Reshaping a minibinder for a worm lizard galectin

A tryptophan sits on a strand of this galectin from Lacertibaenia, the worm lizards, offering a broad aromatic ring to anything that lands there. Nearby are acidic loop residues and a strand whose backbone is open to pairing.

The target sequence: MAIVPDNFNIPFYRAIPQGLEPESWVLLEGIIPPQGKRFYVDFASRQVEEGNKPLRLTVSFEGPPSSPGWVTLNSFTDQQWGEGLTVMAPFRRGQEFRIQIIVTRMGYKILEKDISLCEFRHRLSPKSIRFLEIDGEVKLQNVAVSWEGNRAPRGRILPTLGMGRYAR

The starting design, a 64-residue minibinder: MTPKEPFEVAAEIKKIYRERGIKDGAKIKLSSGRIATVRLITIGNRKAVKYEDKEKNKLIIFID

Computed backbone of the complex, before any changes:
């Protein structure tokens, strides 16, 4: 099988024809520019700004250059943002990142470099999601999604994903 | 909540934790006058504080 060079241009769009369900996942890898202030990842139901967004994950930076980044999770329903959840995260400007978004029955499990950051409960059905959108101050290096691979069960995206793992 | 506010809240929560500790479910008054409920949680192997104020702003702040 030939490897086609991937172009992960921003803004990035990917169709999700049948929506998301428990065990669906998205893996994002990239670099945050040294002067980057924020970027977002949307699970959206329509390709228009007014459409519902069951999930927006925003990565942002504030404070001195050595300060941690922040992840804000929210939903957009009937043209209104819901209550946000903001989580301290180990993102650093100029550094590589690896974000995983894993759909569970209860919500979205968010990991960065295999470390769980938080869970965000479903406010809208993940089956209503039709598009993955990524935009802002980010350089994407890889976008992998569970619904496009022909990976066998042993081809898990990360051997150290640690889903459901109990800390000793 | 704005990006600056999470940074400032996190710094203050970390200071309180370091100096006095935090009891799960405690109510804390921040220097801004904002009153929040804080809970001790574990995410993976890390300790964190889950913060929620009366305006329903929610933060997760790692303290380890």
């Amino acid at each position: 099988m030939a490897i086609v060079p991937d172009n992960f241009n921003i803004p990035f769009y990917r169709a999700i024809p049948q929506g998301l369900e428990p065990e669906s996942w998205v893996l994002l890898e990239g670099i945050i520019p040294p002067q980057g202030k924020r970027f977002y990842v949307d699970f959206a139901s329509r390709q228009v700004e007014e459409g519902n967004k069951p999930l927006r994950l925003t990565v942002s930076f504030e404070g001195p250059p050595s300060s941690p980044g922040w992840v804000t999770l929210n939903s957009f329903t009937d043209q209104q943002w819901g209550e946000g959840l903001t989580v301290m995260a180990p993102f650093r400007r100029g550094q590589e990142f690896r974000i995983q978004i894993i759909v569970t029955r209860m919500g979205y499990k968010i990991l960065e470099k295999d470390i769980s950051l938080c869970e965000f409960r479903h406010r809208l059905s993940p089956k209503s999601i039709r598009f993955l959108e990524i935009d802002g101050e980010v350089k994407l290096q890889n976008v992998a999604v569970s619904w496009e691979g022909n990976r066998a069960p042993r081809g898990r995206i990360l051997p150290t994903l640690g889903m459901g793992r109990y800390a000793r | 909540m704005t990006p600056k506010e999470p940074f400032e809240v996190a710094a203050e929560i970390k200071k309180i934790y370091r100096e006095r500790g935090i009891k799960d479910g405690a109510k804390i008054k921040l220097s801004s006058g904002r009153i929040a409920t804080v809970r001790l949680i574990t995410i993976g192997n890390r300790k964190a504080v889950k913060y929620e104020d009366k305006e329903k702003n929610k933060l997760i702040i790692f303290i380890d």

Every structure and binding effect described here is computed, and none is measured.

In the starting model, the binder's first helix sets P6 and A10 against that tryptophan, target W70, while binder P3 and F7 meet target E62. The binder's fourth strand pairs with the target backbone at T86 and M88. Each mutant makes one swap in the parent, meaning the best design so far, and is compared with it.

What does P6A do in the binder's first helix? It ranks worse than the parent. The proline rests against target W70, whereas the alanine mutant cannot be placed reliably on the target. Alanine is usually comfortable in a helix, but it may offer the tryptophan too little surface.

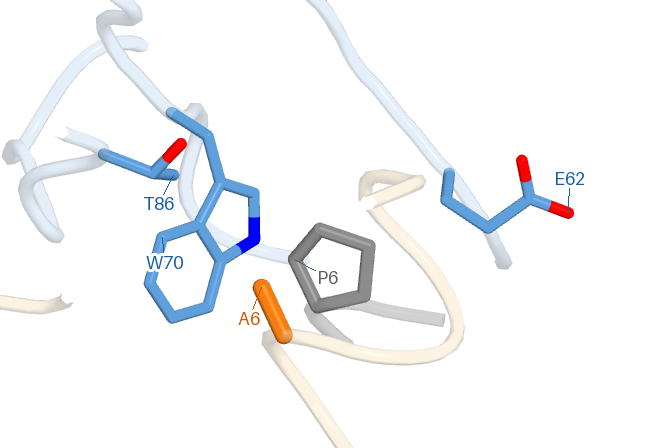
P6A, with the old side chain in gray, the new one in orange, and target E62, W70 and T86 in blue. Only one of the repeated predictions is pictured each time, with dashes for its possible hydrogen bonds; only those that persist from model to model count as bonds in the text.

How about P3N, a turn earlier in the same helix? Predicted binding is weaker. Binder P3 lies against target E62, and with asparagine there the model finds no trustworthy arrangement. Proline restricts the backbone and often suits the start of a helix, so the swap may cost both rigidity and a snug contact.

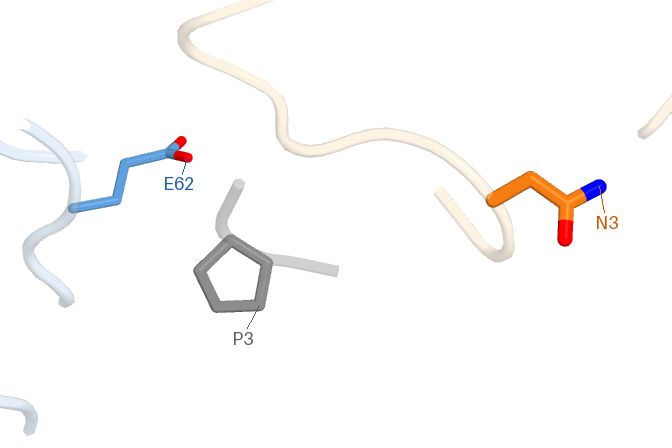
P3N laid onto the parent's pose, beside target E62.

Can binder position 6 take a lysine, as in P6K? This mutant is far inferior by the score. Proline's contact with target W70 gives way to an uncertain pose, so new contacts cannot be read. A flexible, charged chain is plausibly a poorer partner for the flat tryptophan than a ring is.

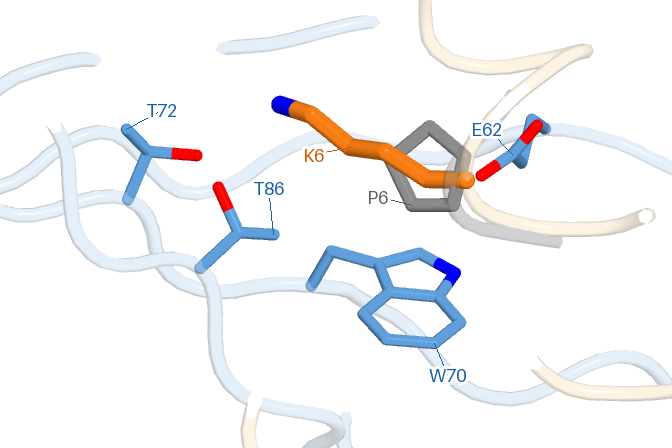
P6K overlaid on the parent's pose, with target E62, W70, T72 and T86.

What happens when F7N trades an aromatic ring on the helix for a small amide? The mutant ranks better and becomes the parent. Phenylalanine leans on target E62, P64 and S67. Asparagine stays against E62, forms hydrogen bonds with it that involve each residue's backbone, and also hydrogen-bonds to target W70. The binder shifts, bringing its P6 against target E62. The gain could come from the polar contacts or simply from removing bulk beside the loop.

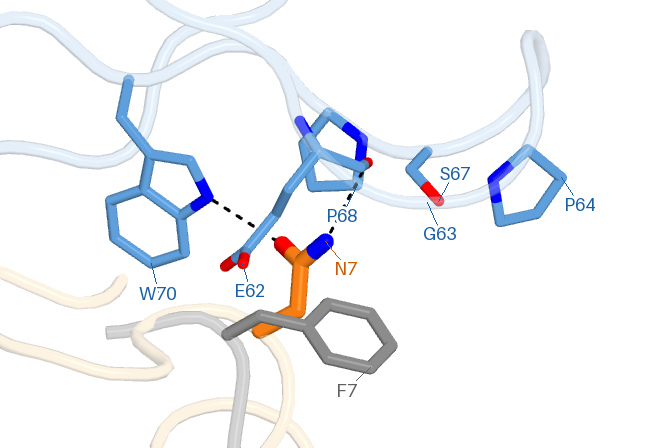
F7N among target E62, P64, S67, P68 and W70.

Does E5H, which removes a negative charge from the helix, matter? Predicted affinity is far lower. Binder E5 only grazes target E62, yet the histidine mutant has no dependable placement. So faint a contact does not explain so large a loss.

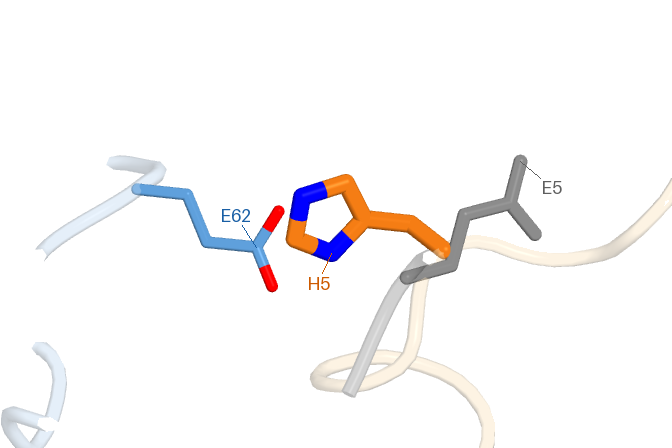
E5H superimposed on the parent's pose, near target E62.

Over on the binder's fourth strand, what does F62L bring? It is predicted to bind much more weakly. Binder F62 nestles against target M88 and L117, a hydrophobic pair, and with leucine the complex is no longer modelled with confidence. Leucine is greasy too, which suggests that hydrophobicity alone is not enough here.

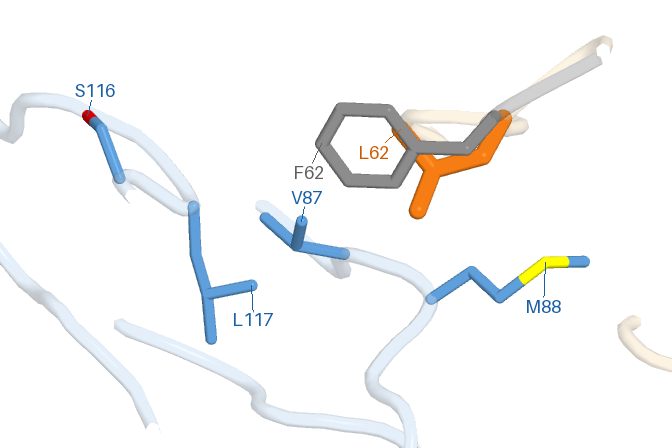
F62L laid onto the parent's pose, with target V87, M88, S116 and L117.

How does P6K fare now that the parent carries N7? It ranks worse. Proline touches target E62 and W70, while lysine lies along W70 and T86 in a shifted pose. Binder P3 and K4 gain contact with target E62, and binder L59 with target T86. However, binder K14 leaves target M88, and binder K58 loses its backbone hydrogen bond to target T86. Accommodating the lysine seems to disturb the strand pairing.

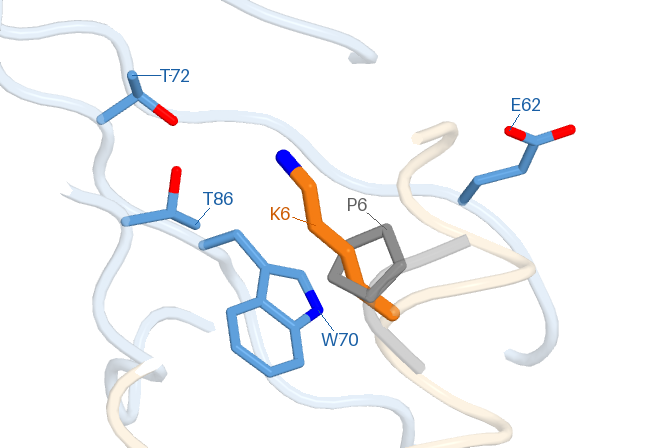
P6K with target E62, W70, T72 and T86.

And P6W, a tryptophan in the same spot? Predicted binding is much stronger, and the swap joins F7N in the new parent. Where proline meets target E62 and W70, tryptophan spans W70 and T86, and binder L59 also comes against T86. Lysine reaches those same target residues, so reach is not the whole story. The likely difference is a broad, rigid, uncharged ring that covers them while leaving the strand pairing intact.

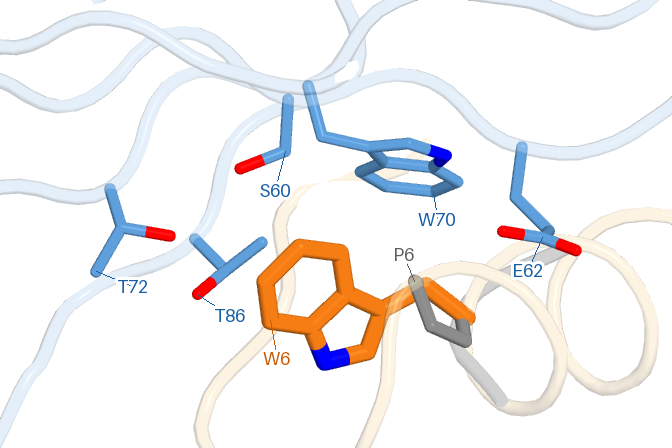
P6W with target S60, E62, W70, T72 and T86.

What does the fourth strand make of F62I? The ranking is about the same, so the parent keeps F62. Isoleucine holds on to target M88 but gives up L117, and binder I43 loses touch with target S116. Its branched shape suits strands, which may be why it is tolerated where leucine is not, although the two swaps are made in different parents.

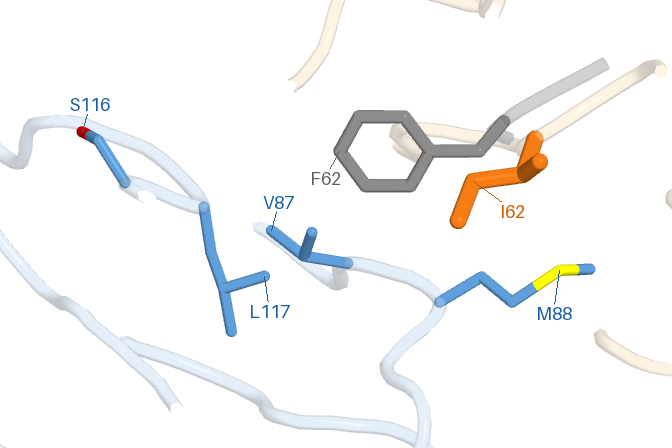
F62I facing target V87, M88, S116 and L117.

What if P3R puts a positive charge near the start of the helix? The mutant ranks far worse. Arginine might be expected to pair with target E62, which the proline touches, but no convincing pose emerges. As with asparagine, the loss of proline's compact, rigid ring is a reasonable suspect.

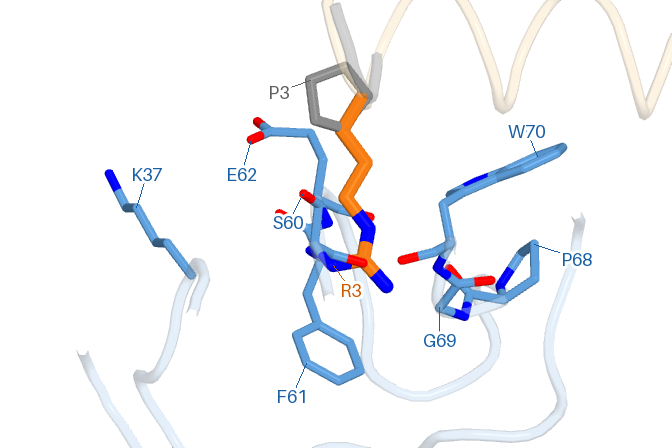
P3R overlaid on the parent's pose, with target residues including K37, E62, P68 and W70.

How does K58T, a shorter side chain on the fourth strand, compare? Predicted affinity is lower. Binder K58 forms a salt bridge with target E83 and a backbone hydrogen bond with target T86. Threonine keeps the backbone bond and settles against target L85, but the salt bridge is gone. The new nonpolar contact apparently does not repay the lost charge pair.

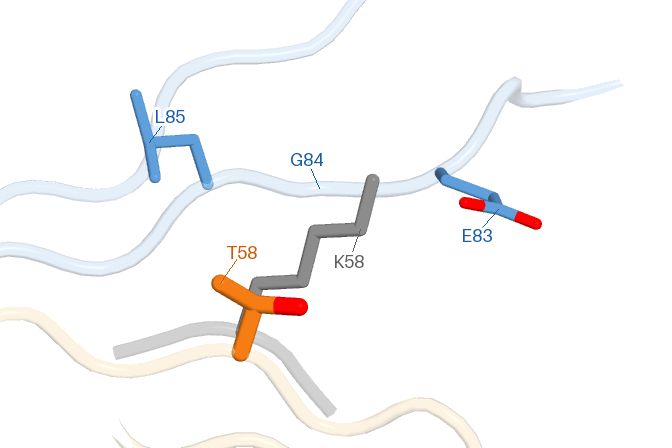
K58T alongside target E83, G84 and L85.

What comes of reversing a charge on the binder's third strand with R46E? It is far inferior to the parent by the score. Binder R46 merely brushes target I115, and the glutamate mutant's position on the target is uncertain. Extra negative charge may be unwelcome near a site with acidic residues, but the contacts do not account for the result.

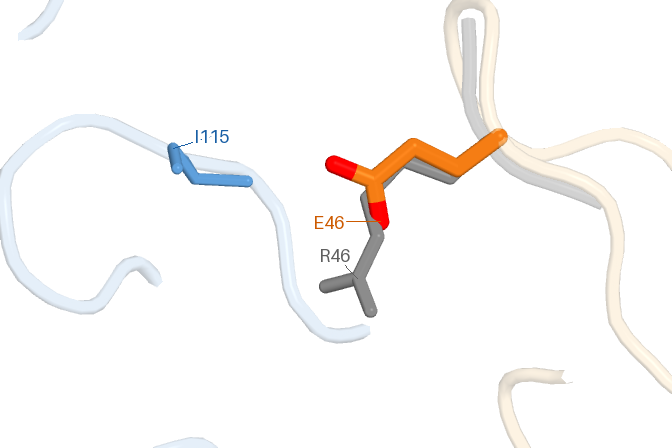
R46E superimposed on the parent's pose, near target I115.

What if N7G removes a helix side chain altogether? Predicted binding is essentially unchanged, and N7 stays. Asparagine hydrogen-bonds to target W70 and the backbone of target E62, whereas glycine hardly reaches W70. Elsewhere, binder K56 gains a salt bridge with target E83, which may compensate. Still, the tie suggests that the earlier gain from F7N owes more to shedding the phenyl ring than to the new hydrogen bonds.

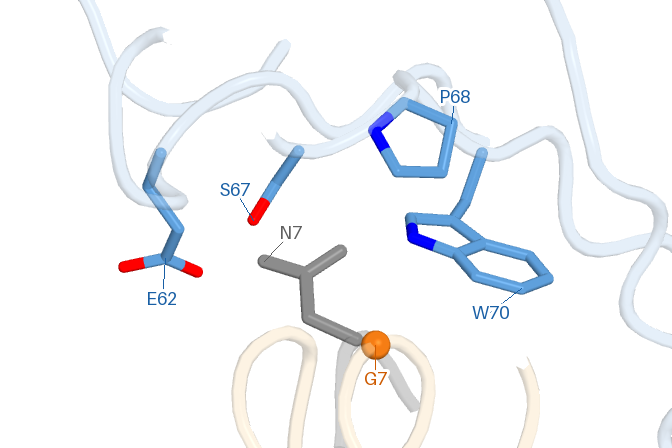
N7G with target E62, S67, P68 and W70.

Further along the helix, how does A10W turn out? This mutant is predicted to bind far more weakly. Alanine sits against target W70, and tryptophan extends that contact to target P68 and M88, while binder K14 loses its hold on M88. The large ring probably crowds a place where a methyl group already fits. Touching more of the target need not mean fitting it better.

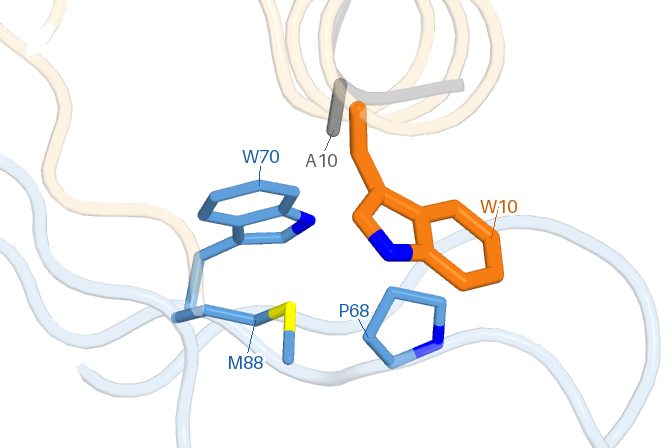
A10W among target P68, W70 and M88.

Does K56R, one positive residue for another on the fourth strand, change anything? It ranks about level with the parent and is not carried forward. Lysine makes only glancing contact with target E83, while arginine lies against it and forms a salt bridge. That bridge may add little because binder K58 already pairs with the same glutamate.

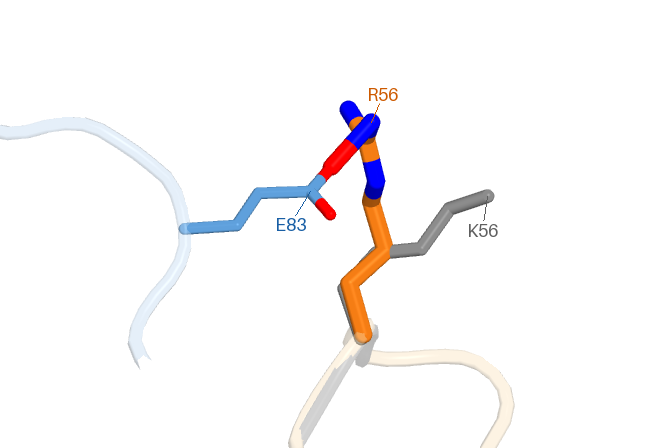
K56R beside target E83.

What about an acidic side chain on the helix, with N7E? Predicted affinity is much lower. Asparagine's hydrogen bonds to target W70 and the E62 backbone are replaced by a hydrogen bond to target S67 and simple contact with W70. Since glycine is tolerated, the lost bonds are unlikely to be the whole cause. More plausibly, a longer, negative side chain sits badly near target E62.

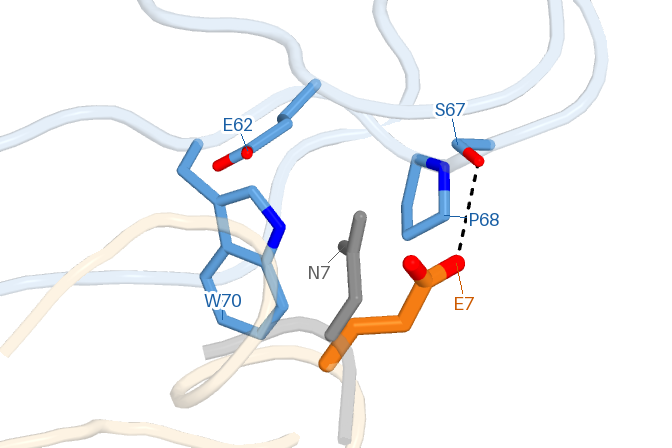
N7E with target E62, S67, P68 and W70.

The best design overall is P6W+F7N, which is far superior to the starting design by the score and has a confidently predicted interface.

Its sequence: MTPKEWNEVAAEIKKIYRERGIKDGAKIKLSSGRIATVRLITIGNRKAVKYEDKEKNKLIIFID

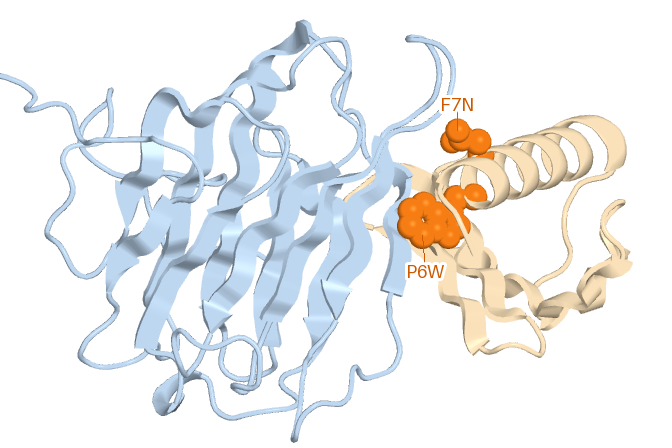
The whole final complex, with the target in pale blue, the binder in pale orange, and the side chains changed by P6W+F7N as orange spheres.

So what does this galectin want from a binder? Around target W70, the predictions favor a helix with a large aromatic ring at position 6, reaching across to target T86, and small, uncharged neighbors: asparagine or glycine at 7 and alanine at 10. They also favor proline at binder position 3, against target E62.

The rest of the modelled interface centers on strand pairing, with the backbones of binder K58 and I60 bonded to the target strand carrying T86 and M88. The predictions prefer a positive side chain at binder position 58 for target E83, and phenylalanine or isoleucine at 62 for target M88. Binder I43, L59, I60 and I61 add nonpolar contacts and K14 touches target M88, though no swap tests them.

The predictions argue against alanine or lysine at binder position 6, bulk or negative charge at 7, a large ring at 10, and leucine at 62. They also counsel keeping binder E5 and R46, where the swaps tried are costly even though both residues scarcely meet the target.